Student: The target is an NlpE-like protein from Flavobacteriaceae, possibly a single domain of it: MKSKNIIQIVMVAFFMLTLSSFKNIQNAKTITAVFDGAEDYGYNFIFTNDDEDERTITFQNINNDVLKSFDLNSDALIGTKMKVTYTTEILVEEDEDGFEIETEASTITKLEKVK

The starting nanobody, numbered sequentially along its chain, is: EVQLVESGGGLVQAGDSLRLSCTASGRISSDYDMAWFRQAPGKEREFVSVISGDGSSTDYADSVRGRFSISADSAKNTVYLQMNSLKPEDTAVYYCAVQRGYEDYLTRAIVVRRHWGQGTQVTVSS

A model of the two together, with the target as the first chain:
Amino acid sequence: MKSKNIIQIVMVAFFMLTLSSFKNIQNAKTITAVFDGAEDYGYNFIFTNDDEDERTITFQNINNDVLKSFDLNSDALIGTKMKVTYTTEILVEEDEDGFEIETEASTITKLEKVK
Amino acid sequence: EVQLVESGGGLVQAGDSLRLSCTASGRISSDYDMAWFRQAPGKEREFVSVISGDGSSTDYADSVRGRFSISADSAKNTVYLQMNSLKPEDTAVYYCAVQRGYEDYLTRAIVVRRHWGQGTQVTVSS
Repeated sequence: MKSKNIIQIVMVAFFMLTLSSFKNIQNAKTITAVFDGAEDYGYNFIFTNDDEDERTITFQNINNDVLKSFDLNSDALIGTKMKVTYTTEILVEEDEDGFEIETEASTITKLEKVK
Repeated sequence: EVQLVESGGGLVQAGDSLRLSCTASGRISSDYDMAWFRQAPGKEREFVSVISGDGSSTDYADSVRGRFSISADSAKNTVYLQMNSLKPEDTAVYYCAVQRGYEDYLTRAIVVRRHWGQGTQVTVSS
């Protein structure tokens, strides 16, 4: 049941995201932010917006090749300023009341240290 | 329990105007947005327009910006899509939706909870 539901979600998200996947790939975003540690839900970064407010952004996923180059699962990189390139996927489910639940999930696709 | 019923679709000529309506059968909280999506044959459903629950904010897909206008009549639980300067590529089933976005405080992911109407066909002949 678990693997069938995961496959079903991915297939639905793929159909719903065909243009969104192109937009996410074509509209990949890059920000500069400071790594603030990993949790089981994802990777936390702090960035400063144009109004000089600090904000947390959380990336749910990271490409394996990026993680091999920057081990975000350890504390060693906390406080490191990085350029973070990421994409966003839409995952679609149905809740028990019949409502469609779309969840945005962001994946880190590139990291660079900033000097 | 909320039912959404679209109406106003039909067959028109290129350059014509058409007004779609979407009526909710029950009260919809101002925390919810009302949106229009469309699905052309063989294509994925795509965003068209959205209006915030209090009516203060609207947005449009680039392909319809300047031609389509969304509005709401909260006394009638109704949202409208005024479609001007229609083109054959606007041919689609148009769906109304009620939706609410939020950030999951545990995962920080953006979540949209959405309920769809049945759809209304719009056909624009050249």

Tutor: Every structure and every effect on binding here is a computed prediction, not a measurement.

Student: Does R114L weaken the binder's hold on the target?

Tutor: Yes, the predicted hold is weaker, with no reliable placement. In the binder's CDR3 loop, Arg114 pairs its backbone with target Glu100 and forms salt bridges to Glu100 and Glu102. Leucine cannot make those bridges, which suggests this acidic strand favors a positive partner.

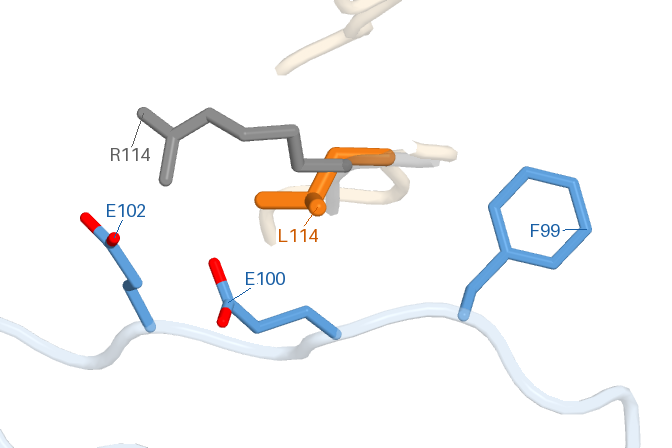
R114L on the earlier pose near target Phe99, Glu100 and Glu102, with the old side chain gray, the new one orange and the target's residues blue. These views use one predicted model apiece and draw its polar contacts as dashes; the discussion ignores those that don't recur across predictions.

Student: If L106R and R113M were the only differences from the running best, would binding stay the same?

Tutor: No, it is predicted to decrease, and the pose becomes uncertain. Binder Leu106 only grazes target Tyr41, whereas Arg113 forms salt bridges to target Asp95 and Asp97 and rests against Phe99 and Ile101. Losing those bridges is the likelier cause, though the two changes are not separated.

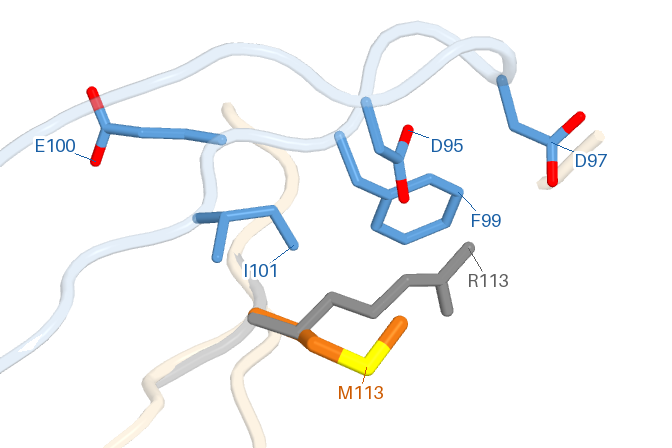
R113M on the earlier pose, near target Asp95, Asp97, Phe99 and Ile101.

Student: Consider I110L with V112Y. Do they raise, lower or preserve binding?

Tutor: They roughly preserve predicted binding, so the starting design stays the running best. The pose shifts, but binder positions 110 and 112 keep their backbone hydrogen bonds to target Glu104 and Glu102, and leucine leans on Glu104 as isoleucine does. Backbone pairing can accommodate different side chains, which may explain the tolerance.

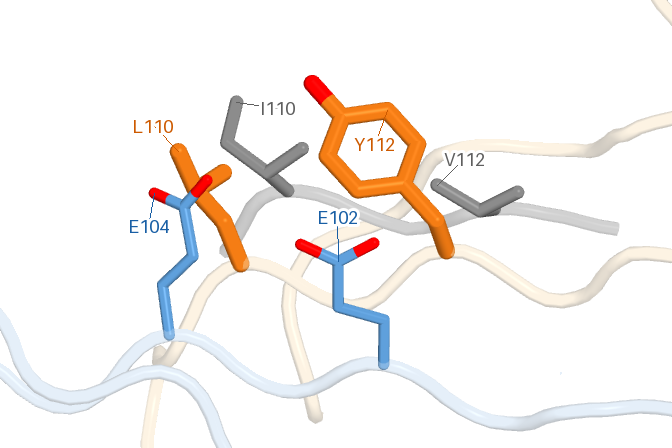
V112Y and I110L beside target Glu102 and Glu104.

Student: Evaluate the effect of D33N, Y102F and E103Y on affinity.

Tutor: Predicted affinity decreases, with no dependable pose. Binder Asp33 in CDR1 and Tyr102 and Glu103 in CDR3 have no consistent target contact to lose, so the contacts don't explain this.

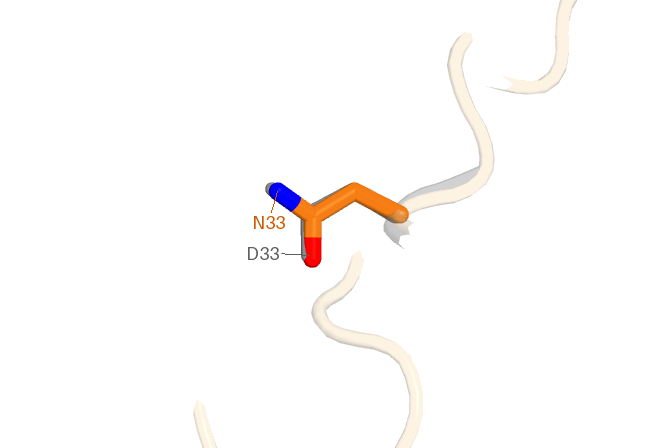
D33N on the earlier pose, with no target residue close enough to draw.

Student: Do T107W and I110A loosen the binder's hold?

Tutor: Yes, the modelled hold loosens and the placement becomes doubtful. Binder Thr107 sits against target Tyr41 and hydrogen-bonds through the backbone to Gln60, while Ile110 lies on target Glu104. Tryptophan may crowd the first site, or alanine may cover too little of the second.

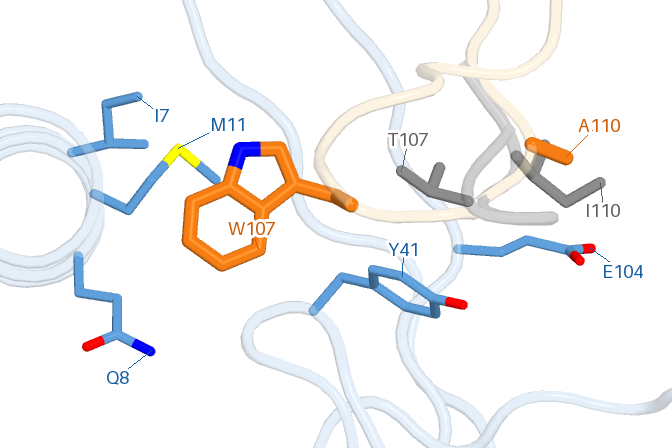
I110A and T107W, with target residues including Tyr41 and Glu104.

Student: With R100H and V112T as the only differences, would binding remain the same?

Tutor: No, it is predicted to increase, and this becomes the running best. Binder position 100 makes no steady contact before or after, and Thr112 keeps valine's backbone bond to target Glu102. Threonine suits a strand and is more polar, but the pose also shifts, and neither substitution can be credited alone.

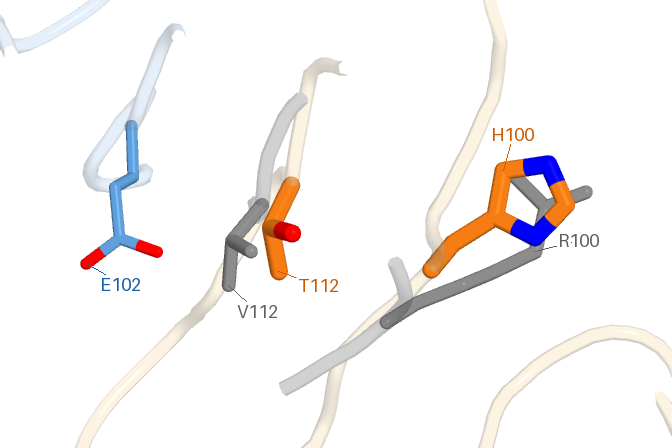
V112T and R100H, with target Glu102.

Student: Consider Y102F with I110P. Is binding raised, lowered or preserved?

Tutor: It is lowered in the prediction, with no trustworthy pose. Binder Tyr102 has no stable target contact, while Ile110 touches target Glu104 and pairs with its backbone. Y102F also appears in an earlier losing trial, so it is a suspect, and proline cannot simply be blamed.

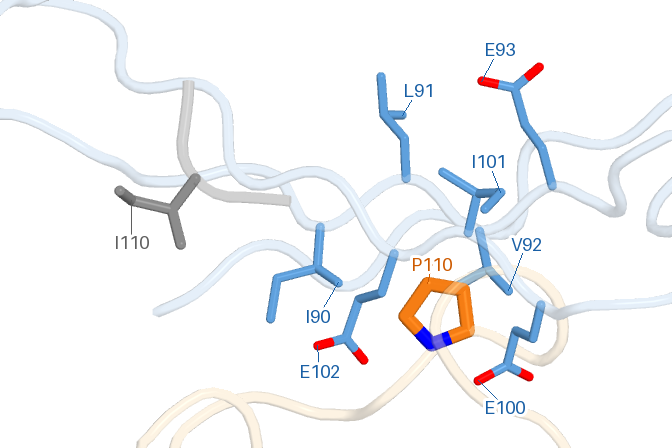
I110P on the earlier pose, near target residues including Glu100, Ile101 and Glu102.

Student: Evaluate I110T, V111I and R114H for their effect on affinity.

Tutor: Computed affinity falls, and the binder has no clear placement. Its Ile110 contacts target Glu104, and Val111 only brushes target Ile101, Glu102 and Thr103. Histidine is shorter than arginine and mostly uncharged, so losing Arg114's salt bridges is a plausible cause, in keeping with R114L.

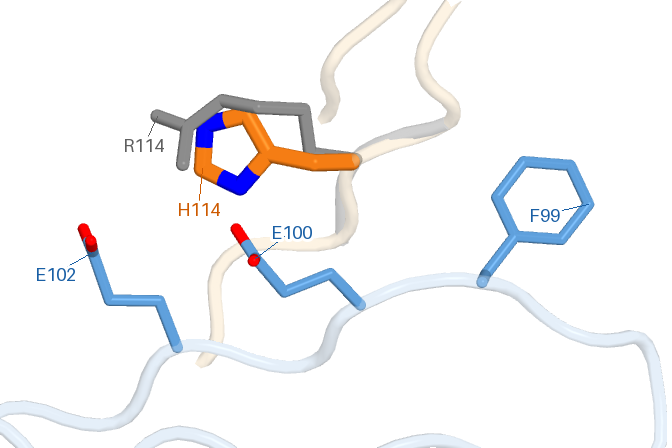
R114H on the earlier pose, near target Phe99, Glu100 and Glu102.

Student: Do A109L and I110S reduce the hold?

Tutor: Yes, the expected hold is reduced. Binder Leu109 settles against target Gln60, Thr103 and Ala105, where alanine makes only glancing contact. However, Ser110 keeps just the backbone bond to target Glu104, the pose shifts, and binder Thr107 loses its bond to Gln60. Those losses may outweigh the added packing.

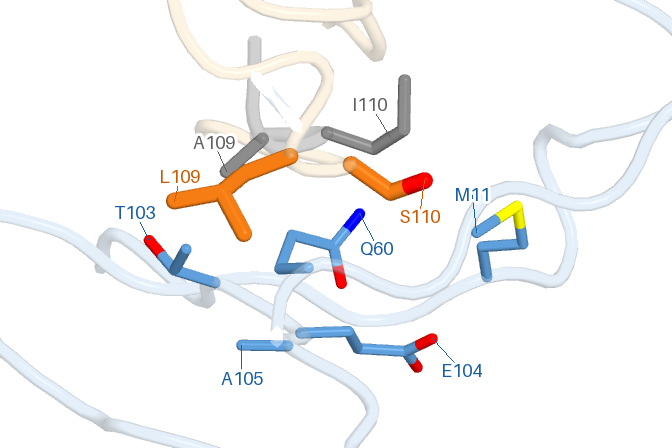
I110S and A109L near target Gln60, Thr103, Glu104 and Ala105, with the old binder laid onto the new pose.

Student: If A109K were the only difference, would binding be unchanged?

Tutor: No, predicted binding rises, giving a new running best. The pose shifts, and binder Lys109 lies against target Gln60, Thr103, Glu104 and Ala105. This gain belongs to a single substitution. Lysine's long chain probably fills space that alanine leaves open, and its charge may suit the acidic surroundings, although no salt bridge appears.

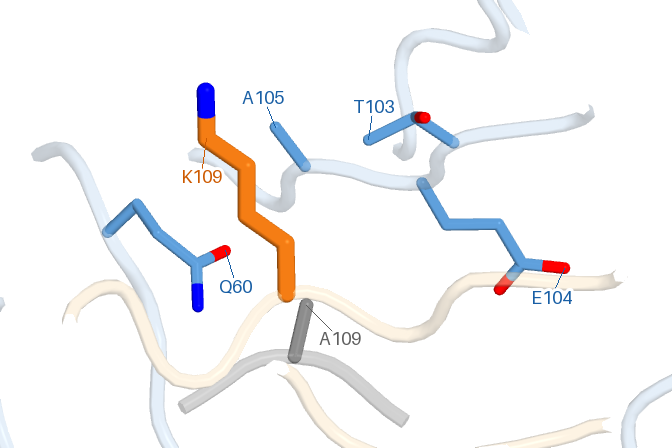
A109K beside target Gln60, Thr103, Glu104 and Ala105.

Student: Consider E103T with I110P. Do they raise, lower or preserve binding?

Tutor: They raise predicted binding, and both are carried forward. In a shifted pose, binder Pro110 keeps the packing and backbone bond with target Glu104, presumably bonding through its carbonyl, since proline has no amide hydrogen. Binder position 103 stays without steady contact. Removing a negative charge near an acidic target could help, as could stiffening the loop. Proline is evidently acceptable in this setting.

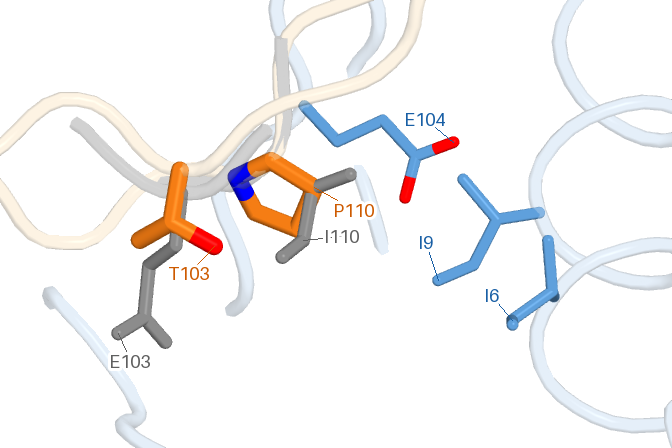
I110P and E103T, with target Ile6, Ile9 and Glu104.

Student: Evaluate the effect of L106D on affinity.

Tutor: There is no clear effect on predicted affinity, and it is not adopted. Aspartate, like leucine, only skims target Tyr41, so this binder position seems peripheral. The framework's Trp116 stops resting on target Glu100, at no evident cost.

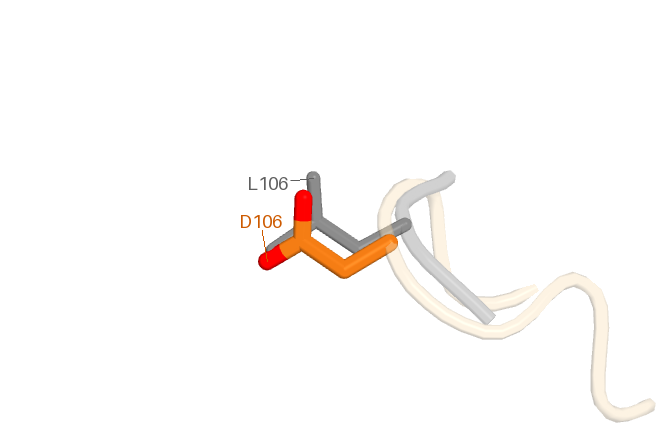
L106D, with no target residue close enough to draw.

Student: Do G101L, L106D and H115M weaken the hold?

Tutor: No, the modelled hold becomes firmer, and all three enter the running best. Binder His115 contacts target Phe99, while flexible, hydrophobic Met115 reaches Gly98 too. As the pose shifts, the framework's Val2 also meets Phe99, and Trp116 loses its packing on Glu100. Binder position 101 still makes no steady contact, and Asp106 grazes Tyr41. Since L106D alone changes little, better covering of the aromatic ring is a plausible explanation, though Leu101 may contribute indirectly.

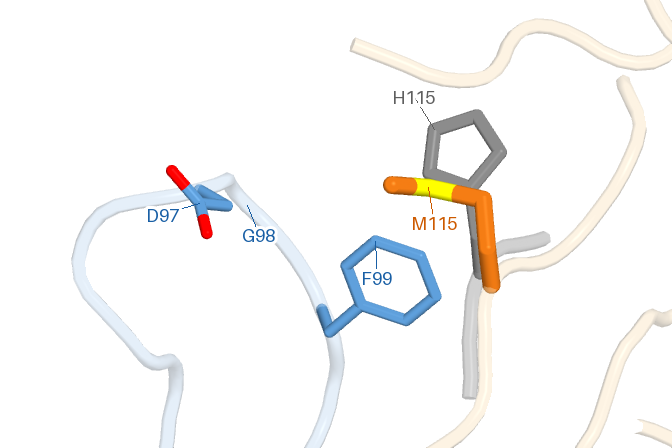
H115M beside target Asp97, Gly98 and Phe99.

Student: If only L101G and P110N differed from the running best, would binding stay the same?

Tutor: No, it is expected to drop. Binder Asn110 keeps proline's contacts with target Glu104, and position 101 has no steady contact either way, but binder Val2 loses target Phe99. Both substitutions add backbone freedom, so a looser loop is one possible reason.

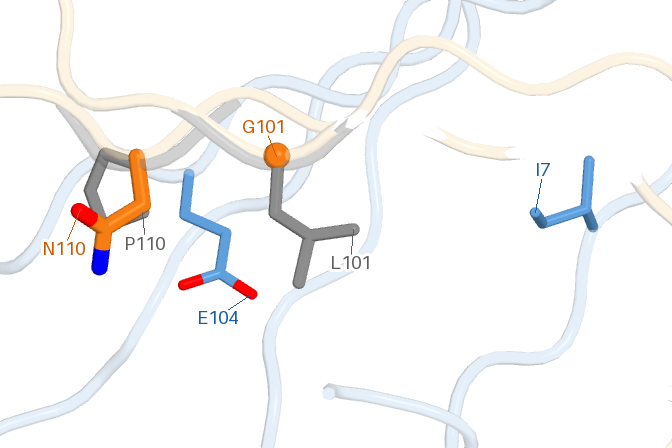
P110N and L101G, with target Ile7 and Glu104.

Student: Consider K109S, T112D and R114L together. What happens to binding?

Tutor: Predicted binding falls sharply, and no convincing pose remains. Serine lacks the reach of binder Lys109, aspartate puts a negative charge where Thr112 pairs with target Glu102, and leucine removes Arg114's remaining salt bridge, to target Glu100. All three make the binder more negative against an acidic strand, which probably hurts, though their shares are unknown.

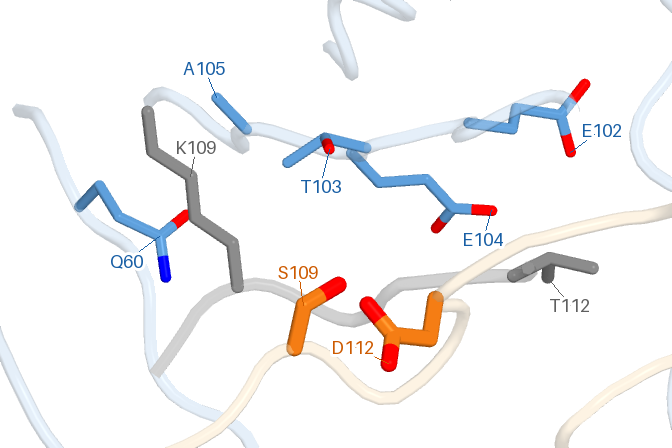
K109S and T112D on the earlier pose, near target Gln60, Glu102, Thr103, Glu104 and Ala105.

Student: Evaluate the effect of S30R and S52Y on affinity.

Tutor: Computed affinity is about the same, so neither is kept. These binder positions, in CDR1 and CDR2, make no consistent target contact even with the larger side chains.

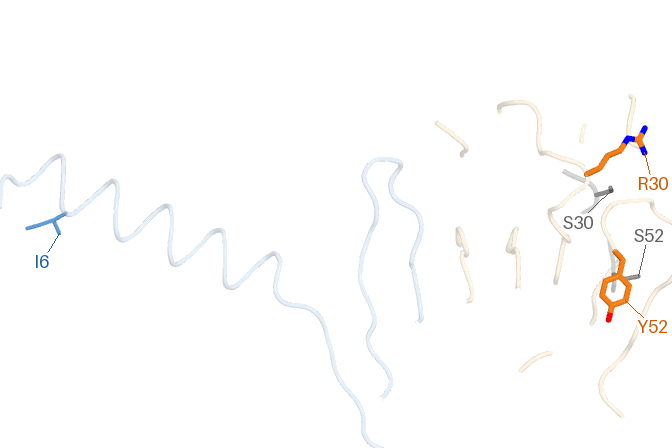
S52Y and S30R, with target Ile6.

Student: Do S30A and R113F reduce the hold?

Tutor: Yes, the predicted hold is much weaker. Binder position 30 has no steady contact before or after. Phe113 still lies against target Phe99 and Ile101, but the salt bridges to Asp95 and Asp97 vanish, and binder Val2 loses Phe99. Together with the trial containing R113M, this suggests that hydrophobic contact cannot replace arginine's charge here.

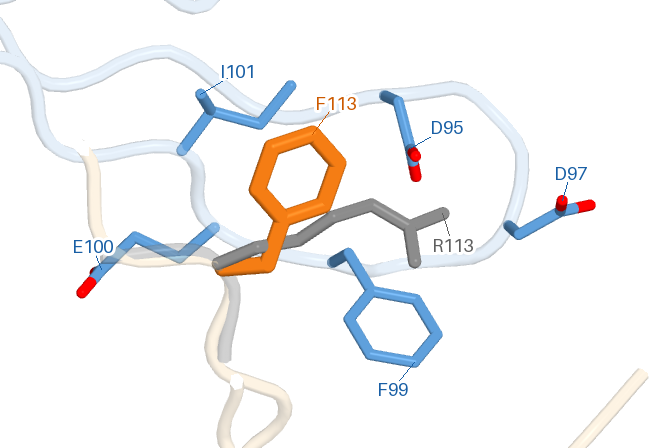
R113F beside target Asp95, Asp97, Phe99 and Ile101.

Student: Which design is best overall?

Tutor: The one carrying R100H, G101L, E103T, L106D, A109K, I110P, V112T and H115M. It is predicted to bind far better than the start, with a confidently modelled interface.

Its sequence is: EVQLVESGGGLVQAGDSLRLSCTASGRISSDYDMAWFRQAPGKEREFVSVISGDGSSTDYADSVRGRFSISADSAKNTVYLQMNSLKPEDTAVYYCAVQHLYTDYDTRKPVTRRMWGQGTQVTVSS

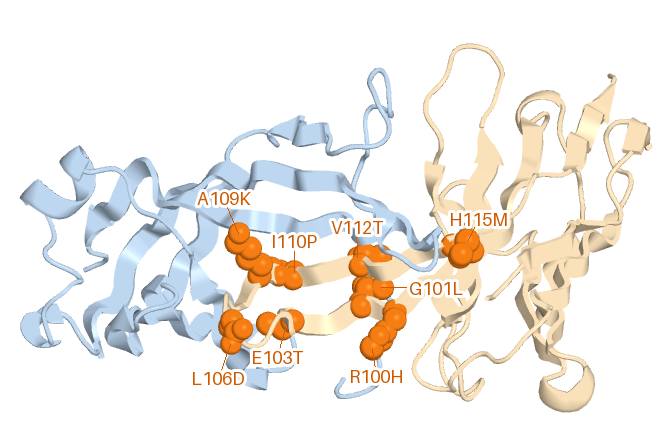
The final complex, with the target pale blue, the binder pale orange and the side chains that differ from the start as orange spheres.

Student: What does this target want from a binder?

Tutor: The predictions favor a CDR3 that runs alongside an acidic strand, with binder positions 110, 112 and 114 pairing backbones with target Glu104, Glu102 and Glu100. They favor arginine at 113 for target Asp95 and Asp97, arginine at 114 for Glu100, and lysine at 109 to span Gln60 and Thr103 through Ala105. Binder Met115 and Val2 give target Phe99 hydrophobic cover. At the other end, binder Thr107 and Arg108 bond to target Gln60, with Arg108 also resting on Tyr41 and Thr58.

Position 110 appears to suit proline, isoleucine or leucine, and 112 an uncharged residue such as threonine. The predictions argue against giving up Arg113 or Arg114 and, less firmly because the changes come in combinations, against small residues at 110, aspartate at 112, tryptophan at 107 and phenylalanine at binder position 102.